User: The target is a DNA polymerase beta domain protein from Desulfurobacteriaceae, possibly one domain of it: MKGADVVRLLREKKDYLRREFGVKELLLFGSFARGDEGEESDVDLVVEFFPEYETFRNYMALKGYLEELLGRPLDLLVKGGIKRHFLTEIEKEALNV
The starting antibody Fv, numbered sequentially along each chain, is: VH: QVQLVESGGGLIQPGGSLRLSCAASGFFLLLYYMSWVRQAPGKGLEWVSVIEQDGDTKYADSVKGRFTISRDNSKNTLYLQMNSLRAEDTAVYYCARLFHLFDVFDYWGQGTLVTVSS VL: QSALTQPPSASGSPGQSVTISCTGTSSDIAGGDYVSWYQQHPGKAPKLMIYEDSYRLSGVPDRFSGSKSGNTASLTVSGLQAEDEADYYCSSYDDDLGRPVFGGGTKLTVL

Predicted complex (target, then binder):
Amino acid sequence: MKGADVVRLLREKKDYLRREFGVKELLLFGSFARGDEGEESDVDLVVEFFPEYETFRNYMALKGYLEELLGRPLDLLVKGGIKRHFLTEIEKEALNV
Amino acid sequence: QVQLVESGGGLIQPGGSLRLSCAASGFFLLLYYMSWVRQAPGKGLEWVSVIEQDGDTKYADSVKGRFTISRDNSKNTLYLQMNSLRAEDTAVYYCARLFHLFDVFDYWGQGTLVTVSS
Amino acid sequence: QSALTQPPSASGSPGQSVTISCTGTSSDIAGGDYVSWYQQHPGKAPKLMIYEDSYRLSGVPDRFSGSKSGNTASLTVSGLQAEDEADYYCSSYDDDLGRPVFGGGTKLTVL
């Protein structure tokens, strides 16, 4: 599975993710965004939730849904929990979904 | 899957030093807050230290100035350098991932025993 | 001393219910901070069981339930079984310390 396949699958579910999990924005970063993923690479995502959806229960539900959708392990970060300068570095390589 | 594996515990005399390691797999530890939590025999959990995404560190008062948390991102490994060890530092030391946005320790290692005794 | 107070022990017979309390100060539990519960069997690492006051992690039996009222969180174990014998810790963010803290722990004995 390539980074473009990940982006396509996530974009197909964009309205569902917004309605069911309150996903405002979703970014792909890491090896899949750079195109250097290996056989065992995790998918790396940053999610921004609408404020009322930013809970651990919703995070865990979204993570489970996306892991099933993508068929592989996922490292899912929440934008509100990332320090600004670190987020800036992630955004330099990230692909918007 | 996420795994945390501690090592480096053992028997040491008071005043000695030890370095604990925690090898992480299944995630990049630089993306998370990482903590050491210890438990003296028959006692409760005591938070020891945290290293944050940007490398900032915090320590419990009981270890400040004696213990240093650090990491090697290229090895995905967390460290605890323990100097000037005392008998009250005797404990099982756990490596734990802190999901700080939600204030949960969601993954824990098996722990490594440090015994400080003459 | 932690800002979260738990009874040091609790006990019950198989099939009964036991409730473990976790009482904070006004700057943590009563202030709206979420409470988490950790279970620790002898010789094992703690594991997260309950988060956000009342939600069970996947794989945690539904006989474990969390609740919160005012300044006190509670973990109730119904239908008590031998394997529930363990230490239980509550945790919550402490606004004064700027970090999560653990309660003193409760040793649950199944009689």
């Amino acid at each position: 599975m390539k980074g473009a396949d990940v982006v396509r699958l996530l974009r197909e579910k964009k309205d569902y993710l917004r309605r069911e999990f309150g996903v405002k924005e979703l970014l792909l970063f890491g090896s899949f965004a750079r195109g250097d993923e290996g056989e065992e690479s995790d998918v790396d995502l940053v999610v921004e939730f609408f404020p009322e959806y930013e809970t651990f229960r919703n995070y865990m539900a979204l993570k489970g849904y996306l892991e099933e959708l993508l068929g592989r392990p996922l490292d899912l970060l929440v934008k509100g929990g990332i320090k600004r300068h670190f987020l800036t570095e992630i955004e330099k390589e990230a692909l918007n979904v | 899957q996420v795994q945390l594996v501690e090592s480096g515990g053992g028997l040491i005399q008071p005043g000695g030093s030890l370095r604990l390691s925690c090898a992480a797999s299944g995630f990049f530890l630089l993306l998370y807050y990482m903590s050491w939590v210890r438990q003296a025999p028959g006692k409760g959990l005591e938070w020891v230290s945290v290293i944050e995404q940007d490398g900032d560190t915090k320590y419990a008062d009981s270890v400040k100035g004696r213990f240093t948390i650090s990491r090697d991102n290229s090895k995905n490994t967390l460290y605890l350098q323990m100097n000037s060890l005392r008998a009250e530092d005797t404990a099982v030391y756990y490596c734990a991932r802190l999901f700080h946005l939600f204030d949960v320790f969601d993954y824990w290692g098996q722990g490594t025993l440090v015994t400080v005794s003459s | 001393q932690s800002a979260l107070t738990q009874p040091p022990s609790a006990s019950g017979s198989p099939g009964q219910s036991v409730t473990i309390s976790c009482t904070g100060t006004s700057s943590d539990i009563a202030g709206g901070d979420y409470v988490s519960w950790y279970q620790q069997h002898p010789g094992k690492a703690p594991k997260l069981m309950i988060y956000e006051d009342s939600y069970r992690l996947s794989g945690v039996p539904d006989r474990f339930s969390g609740s919160k009222s005012g300044n006190t969180a509670s973990l109730t174990v119904s239908g008590l079984q031998a394997e529930d014998e363990a230490d239980y810790y509550c945790s919550s963010y402490d606004d004064d310390l700027g970090r999560p803290v653990f309660g003193g722990g409760t040793k649950l004995t199944v009689l």

Advisor: All structures and binding effects here are computed predictions rather than measurements.

User: Is predicted binding preserved, improved, or reduced following heavy H100Y and F102M?

Advisor: Greatly reduced. In the parent's CDR-H3, His100 touches target Gly81, while Phe102 lies against target Glu54, Thr55, Phe56, Tyr59 and Val78. The mutant cannot be placed reliably, so its contacts are unknown. Losing that well-surrounded ring may be costly, but the bulkier Tyr100 could also be responsible.

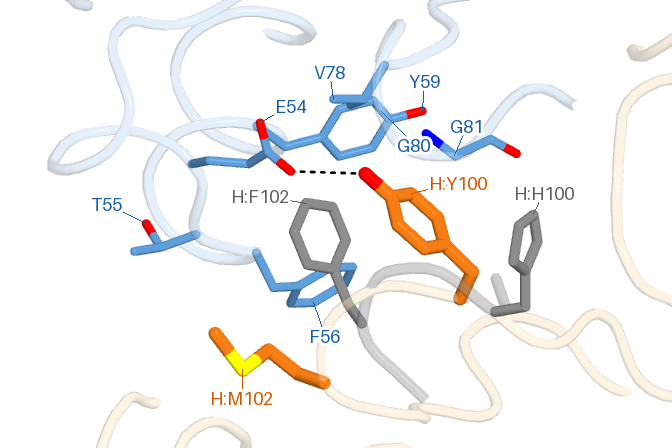
Heavy H100Y and F102M near target Phe56, Tyr59 and Gly81, with old side chains gray, new ones orange and target residues blue. In every panel, a dashed line is a polar contact in that particular model; the text follows the consensus of the predictions, so the two can differ.

User: How do heavy F28N and D103N affect modelled recognition of the target?

Advisor: Recognition improves. Phe28 in CDR-H1 only grazes target Asp44 and Asp75, whereas Asn28 hydrogen-bonds to Asp75 through its backbone. A small polar residue plausibly suits this acidic patch better. Heavy 103 makes no lasting contact either way. Elsewhere, heavy Leu31 reaches target Asp75, and light Tyr51 and Leu57 reach target Met60, though heavy Leu30 and Gln53 give up contacts. This mutant becomes the parent.

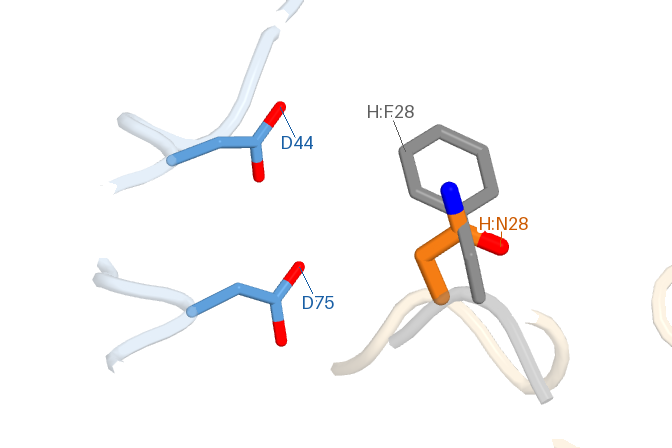
Heavy F28N beside target Asp44 and Asp75.

User: Is this binder predicted to be improved by heavy L31G and V104T?

Advisor: It appears not; binding worsens sharply. Leu31 in CDR-H1 nestles against target Phe29, Asp75, Leu77 and Phe86, a mostly hydrophobic surface that glycine can hardly reach. Thr104 in CDR-H3 still touches target Phe56, as valine does, so the missing leucine side chain is the likelier cause.

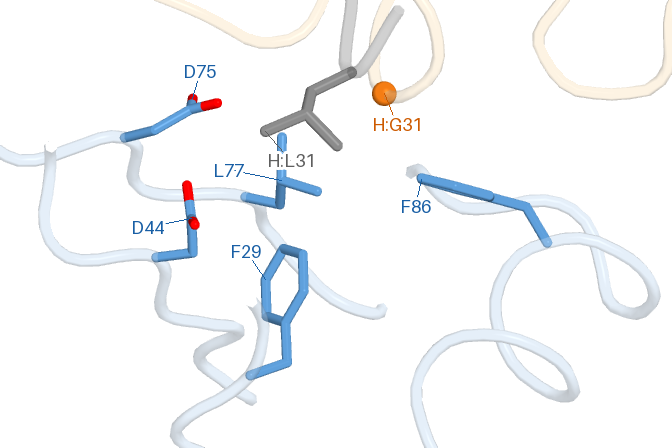
Heavy L31G with target Phe29, Asp75, Leu77 and Phe86.

User: Is modelled binding preserved, improved, or reduced following heavy L31I and light Y55Q?

Advisor: Reduced. Heavy Ile31 retains target Asp75, Leu77 and Phe86 but misses Phe29, perhaps because it branches closer to the backbone. In CDR-L2, Gln55 keeps tyrosine's hydrogen bond to target Arg57 but not its packing. Either loss could matter.

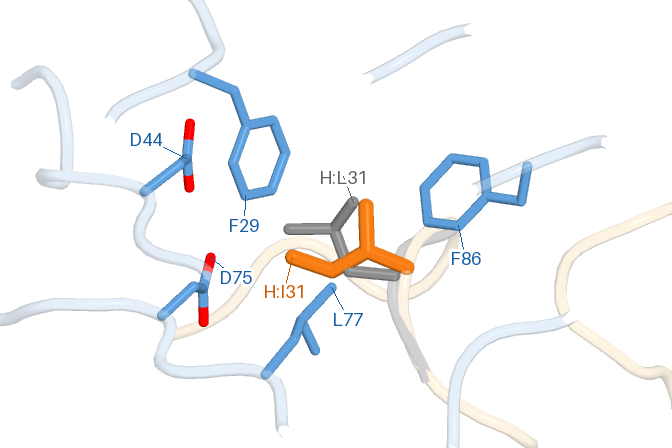
Heavy L31I with target Phe29, Leu77 and Phe86.

User: What are heavy Y33G and light L57I expected to do to recognition?

Advisor: Recognition suffers. Light Leu57 in CDR-L2 rests on target Met60, and isoleucine does not. Heavy Tyr33 only brushes target Lys83, yet the mutant also loses the hydrogen bonds of heavy Asn28 and Gln53, and heavy Leu31's contact with target Phe86. Glycine may loosen CDR-H1 and its surroundings.

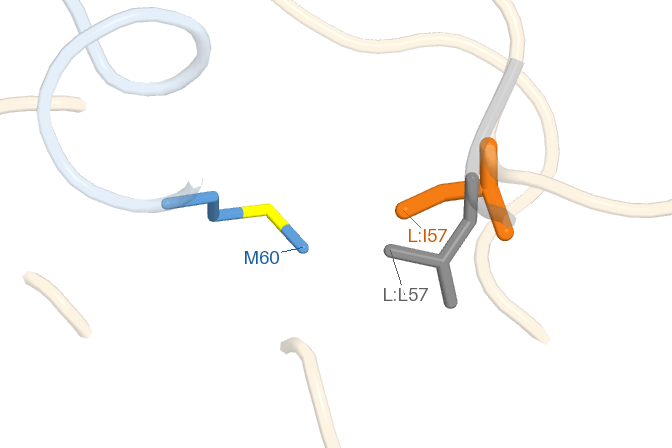
Light L57I beside target Met60.

User: Do heavy F102Y and V104L improve the binder in the predictions?

Advisor: It appears not; little changes. Tyr102 keeps a ring against target Thr55, Phe56 and Tyr59, trading contact with Glu54 for a hydrogen bond to the Thr55 backbone. Leu104 touches target Phe56 just as valine does. These conservative swaps seem tolerated, but the parent stays.

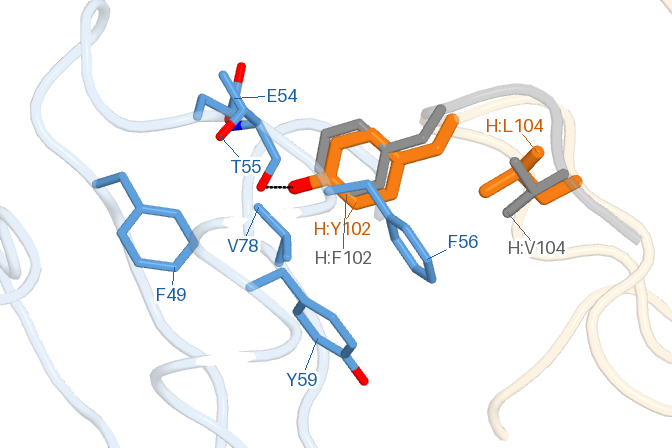
Heavy F102Y and V104L with target Thr55, Phe56 and Tyr59.

User: Is computed binding preserved, improved, or reduced following heavy E52Q and L101Y?

Advisor: Reduced. Glu52 in CDR-H2 forms a salt bridge with target Lys83, which neutral glutamine replaces with a hydrogen bond. Tyr101 in CDR-H3 keeps leucine's contacts with target Glu54, Val78, Gly80 and Gly81 and adds a hydrogen bond to Glu54. The lost charge pairing is a plausible cause, though the larger ring could also fit less well.

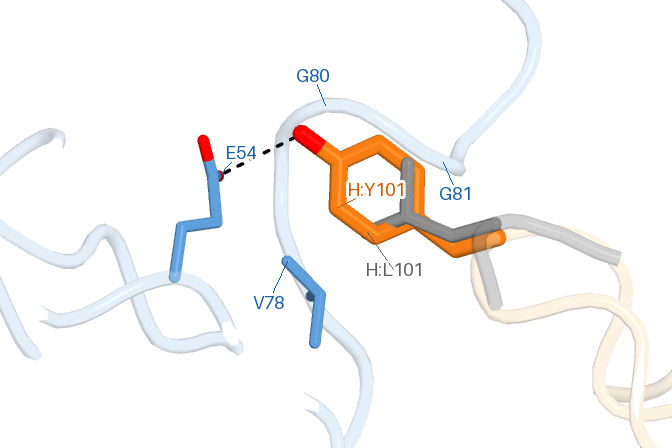
Heavy L101Y with target Glu54, Val78, Gly80 and Gly81.

User: Could you help me understand the predicted effect of heavy L30K and F102S on recognition?

Advisor: Recognition suffers. Heavy 30 in CDR-H1 only skims target Phe86 as either residue. Ser102, however, leaves target Glu54, Thr55 and Tyr59 and scarcely reaches Phe56. Heavy Asp106 picks up a contact with Phe56, but this seems a poor substitute for an aromatic ring.

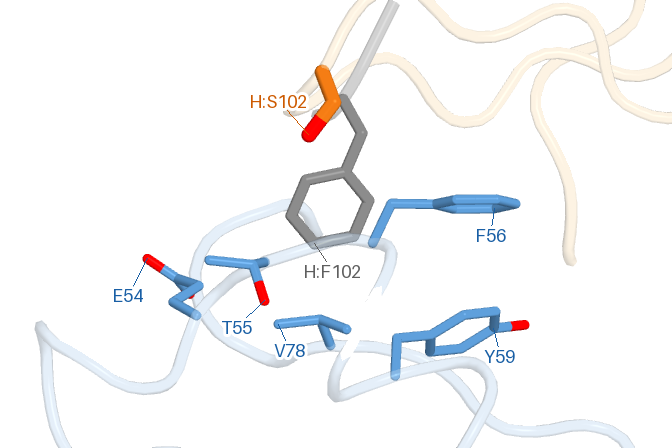
Heavy F102S with target Glu54, Thr55, Phe56 and Tyr59.

User: Is the binder expected to be improved by heavy F99T and light L57P?

Advisor: It appears not; binding worsens. Heavy Phe99 in CDR-H3 spans target Phe56, Tyr59 and Val78, while threonine reaches only Phe56. Light Pro57 loses target Met60 and may also constrain its loop. Both mutations remove hydrophobic contact, and their effects cannot be separated.

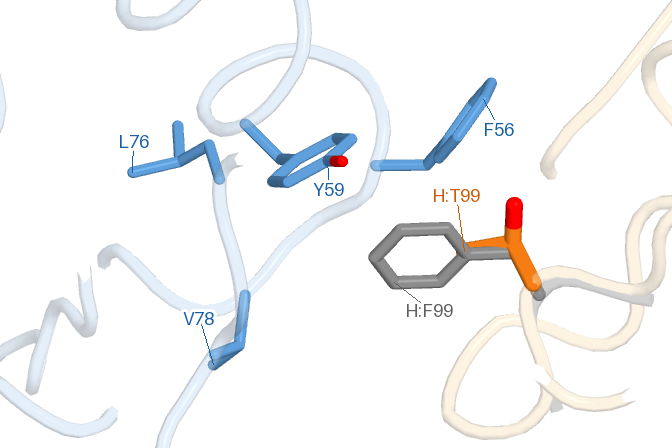
Heavy F99T with target Phe56, Tyr59 and Val78.

User: Is predicted binding preserved, improved, or reduced following heavy D54Y and light Y55D?

Advisor: Preserved. Heavy Tyr54 in CDR-H2 gives up aspartate's salt bridge to target Lys83 and lies instead on target His85, Phe86 and Glu89. Heavy Asp56 also loses its bridge to Lys83, and heavy Asn28 its hydrogen bond. Light Asp55 hardly meets target Arg57, although light Glu52 gains a hydrogen bond to that residue's backbone. Gains and losses may cancel, and the parent is unchanged.

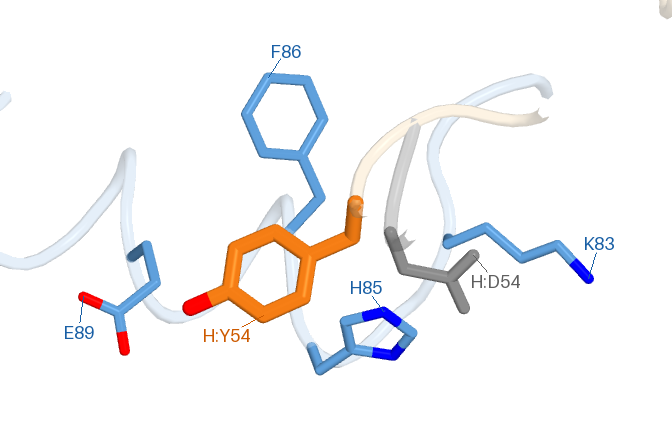
Heavy D54Y with target Lys83, His85, Phe86 and Glu89.

User: How do heavy Y32I and Y33I affect modelled recognition?

Advisor: Recognition suffers. Tyr32 in CDR-H1 hydrogen-bonds to target Asp75 and lies against Asp75 and Leu77, while Tyr33 just grazes target Lys83. Neither isoleucine holds a contact, and heavy Gln53 loses its bond to the Lys83 backbone. Hydrophobicity without the reach of a ring seems insufficient here.

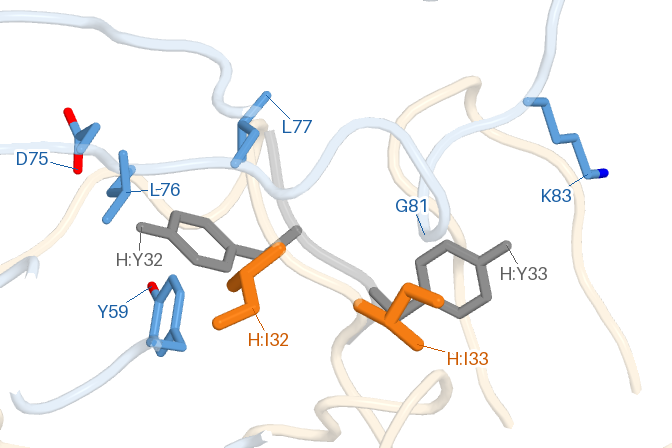
Heavy Y32I and Y33I with target Asp75, Leu77 and Lys83.

User: Is this binder predicted to be improved by heavy Y32R and F99V?

Advisor: It appears not; binding is about the same. Arg32 forms a salt bridge with target Asp75, hydrogen-bonds to the Leu76 backbone and still touches Leu77. Val99 keeps target Phe56 but loses Tyr59 and Val78. Arginine may offset that loss, or the ring at heavy 99 may be dispensable. The parent stays.

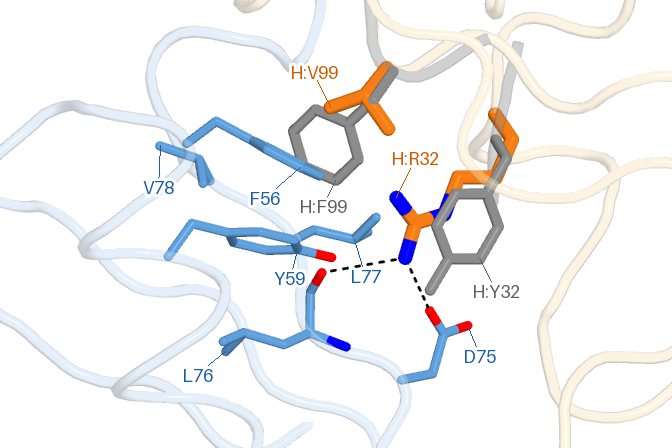
Heavy Y32R and F99V with target Phe56, Tyr59, Asp75 and Leu77.

User: Is computed binding preserved, improved, or reduced following heavy L30G and Y32F?

Advisor: Improved. Phe32 stays on target Leu77 without tyrosine's hydrogen bond to Asp75, so that bond appears unnecessary. Gly30, like leucine, barely meets target Phe86. No added contact explains the gain, though glycine might let CDR-H1 settle more comfortably. Both mutations pass into the new parent.

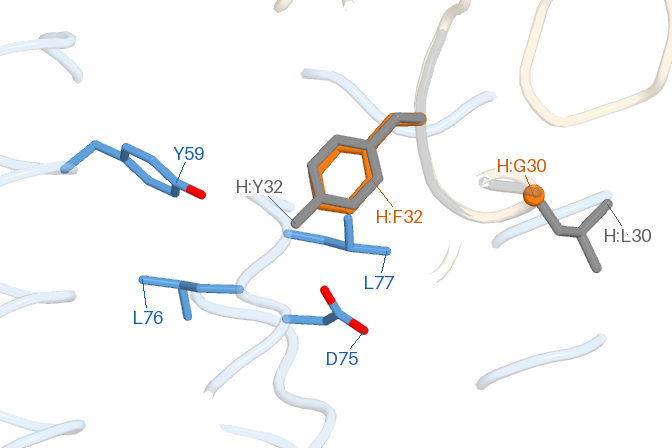
Heavy L30G and Y32F with target Asp75 and Leu77.

User: What are light E52R and Y55I expected to do to recognition?

Advisor: Recognition suffers badly. In CDR-L2, Glu52 sits against target Thr55 and Phe56 and hydrogen-bonds to the Phe56 backbone, while Tyr55 packs and bonds with target Arg57. Both replacements make only glancing contact, and Arg52 brings a positive charge near Arg57, which may repel it. Heavy Phe99 and Leu101 also lose contacts, suggesting a wider shift.

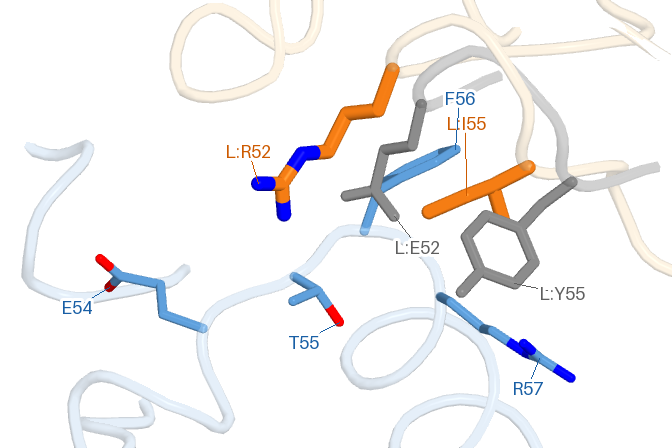
Light E52R and Y55I with target Thr55, Phe56 and Arg57.

User: Do heavy F99I and light R99Y improve the binder in the predictions?

Advisor: It appears so. Heavy Ile99 only brushes target Phe56 and Tyr59, where phenylalanine packs against both and Val78. Light 99 in CDR-L3 has no lasting target contact as either residue. Heavy Asn28 gains a hydrogen bond to target Asp44, so the benefit may be indirect; the mutated residues' own contacts do not explain it. This mutant becomes the parent.

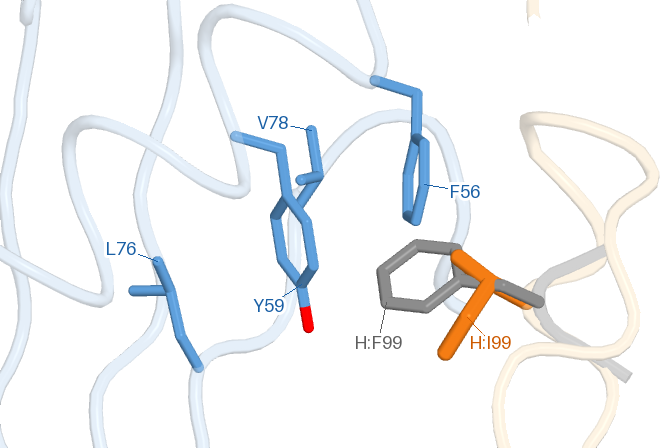
Heavy F99I with target Phe56, Tyr59 and Val78.

User: Is modelled binding preserved, improved, or reduced following heavy F32Y and F102L?

Advisor: Greatly reduced. Tyr32 restores the hydrogen bond to target Asp75. Leu102 keeps target Glu54, Thr55, Phe56 and Tyr59 but loses Val78, a small change for such a drop. Since earlier parents tolerate Tyr32, the missing ring at heavy 102 is the stronger suspect, consistent with the methionine and serine mutants.

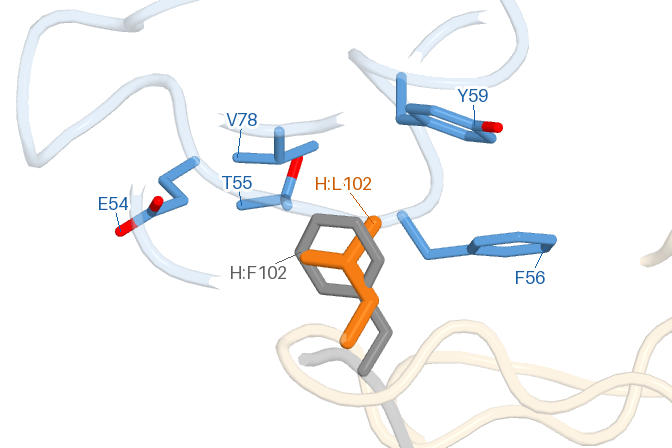
Heavy F102L with target Phe56, Tyr59 and Val78.

User: Could you explain the predicted effect of heavy L31P and F32S on recognition?

Advisor: Recognition suffers. Pro31 retains target Leu77 and Phe86 but loses Phe29 and Asp75. Ser32 makes no lasting contact, whereas phenylalanine in this parent covers Asp75 and Leu77. Both side chains are probably too short to cover this surface.

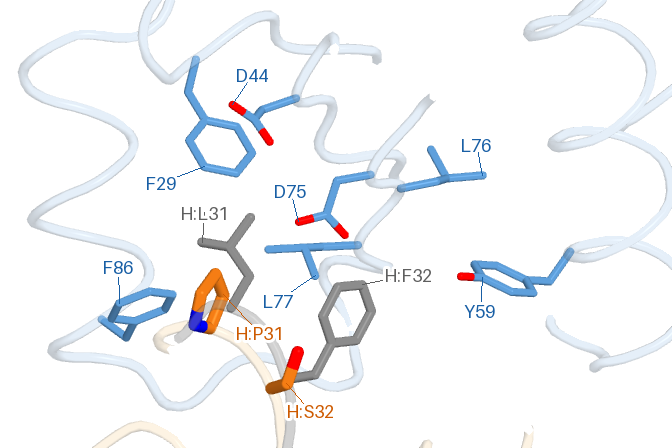
Heavy L31P and F32S with target Phe29, Asp75, Leu77 and Phe86.

User: Is the binder expected to be improved by heavy N28Y and I99H?

Advisor: It appears not; binding worsens. Asn28 hydrogen-bonds to both target Asp44 and Asp75. Tyr28 keeps only the backbone bond to Asp75, instead packing against Asp42 and Asp44 and bonding to the Asp42 backbone. His99 touches target Phe56 and Tyr59 more than isoleucine does. Losing asparagine's side-chain bonds may be the cost, though histidine could also suit that aromatic patch poorly.

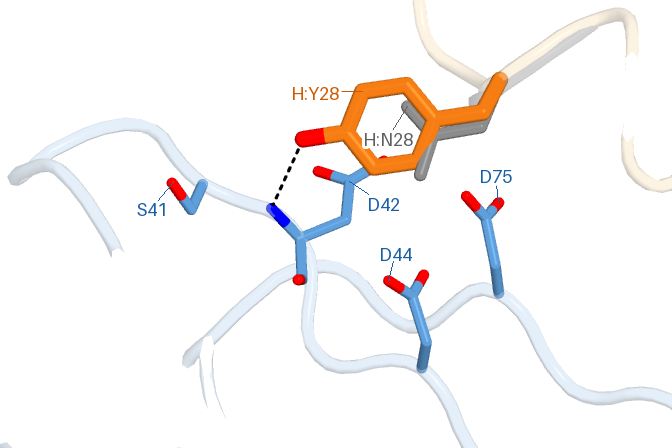
Heavy N28Y with target Asp42, Asp44 and Asp75.

User: Which design is best overall?

Advisor: The one carrying heavy F28N, L30G, Y32F, F99I and D103N with light R99Y. It is predicted to bind far better than the start, with a confidently modelled interface. Its sequence is: VH: QVQLVESGGGLIQPGGSLRLSCAASGFNLGLFYMSWVRQAPGKGLEWVSVIEQDGDTKYADSVKGRFTISRDNSKNTLYLQMNSLRAEDTAVYYCARLIHLFNVFDYWGQGTLVTVSS VL: QSALTQPPSASGSPGQSVTISCTGTSSDIAGGDYVSWYQQHPGKAPKLMIYEDSYRLSGVPDRFSGSKSGNTASLTVSGLQAEDEADYYCSSYDDDLGYPVFGGGTKLTVL

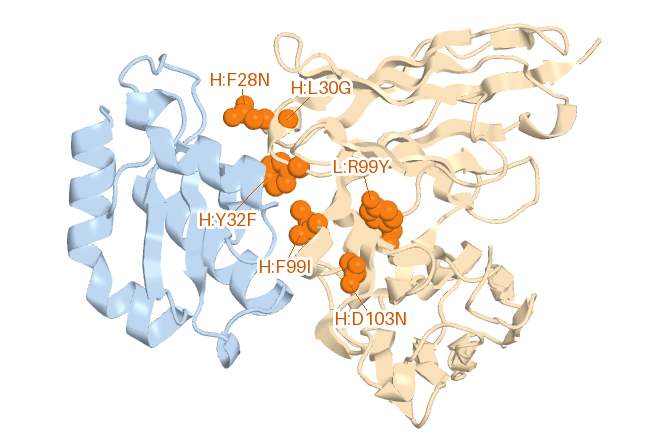
The final complex, with the target pale blue, the binder pale orange and side chains that differ from the start as orange spheres.

User: What does this target want from a binder?

Advisor: The predictions favor covering two hydrophobic patches and pairing with the charges around them, though the paired mutations leave individual contributions uncertain.

On the patch around target Phe56, Tyr59 and Val78, they favor phenylalanine or tyrosine at heavy 102, flanked by leucine at heavy 101 and a hydrophobic residue at heavy 104. Heavy 99 needs no ring. Nearby, light Glu52 bonds to the Phe56 backbone, light Tyr51 and Tyr55 meet target Arg57, and light Leu57 covers target Met60.

On the patch formed by target Phe29, Leu77 and Phe86, they favor leucine at heavy 31 and a side chain with reach at heavy 32, with phenylalanine in the best design. Asparagine at heavy 28 suits target Asp44 and Asp75. Acidic heavy 52, 54 and 56 pair with target Lys83, although tyrosine at 54 seems tolerated.

The predictions argue against non-aromatic residues at heavy 102, replacing heavy Leu31 or light Leu57, shortening heavy 32 or 33, neutralizing heavy Glu52, and putting a positive charge at light 52.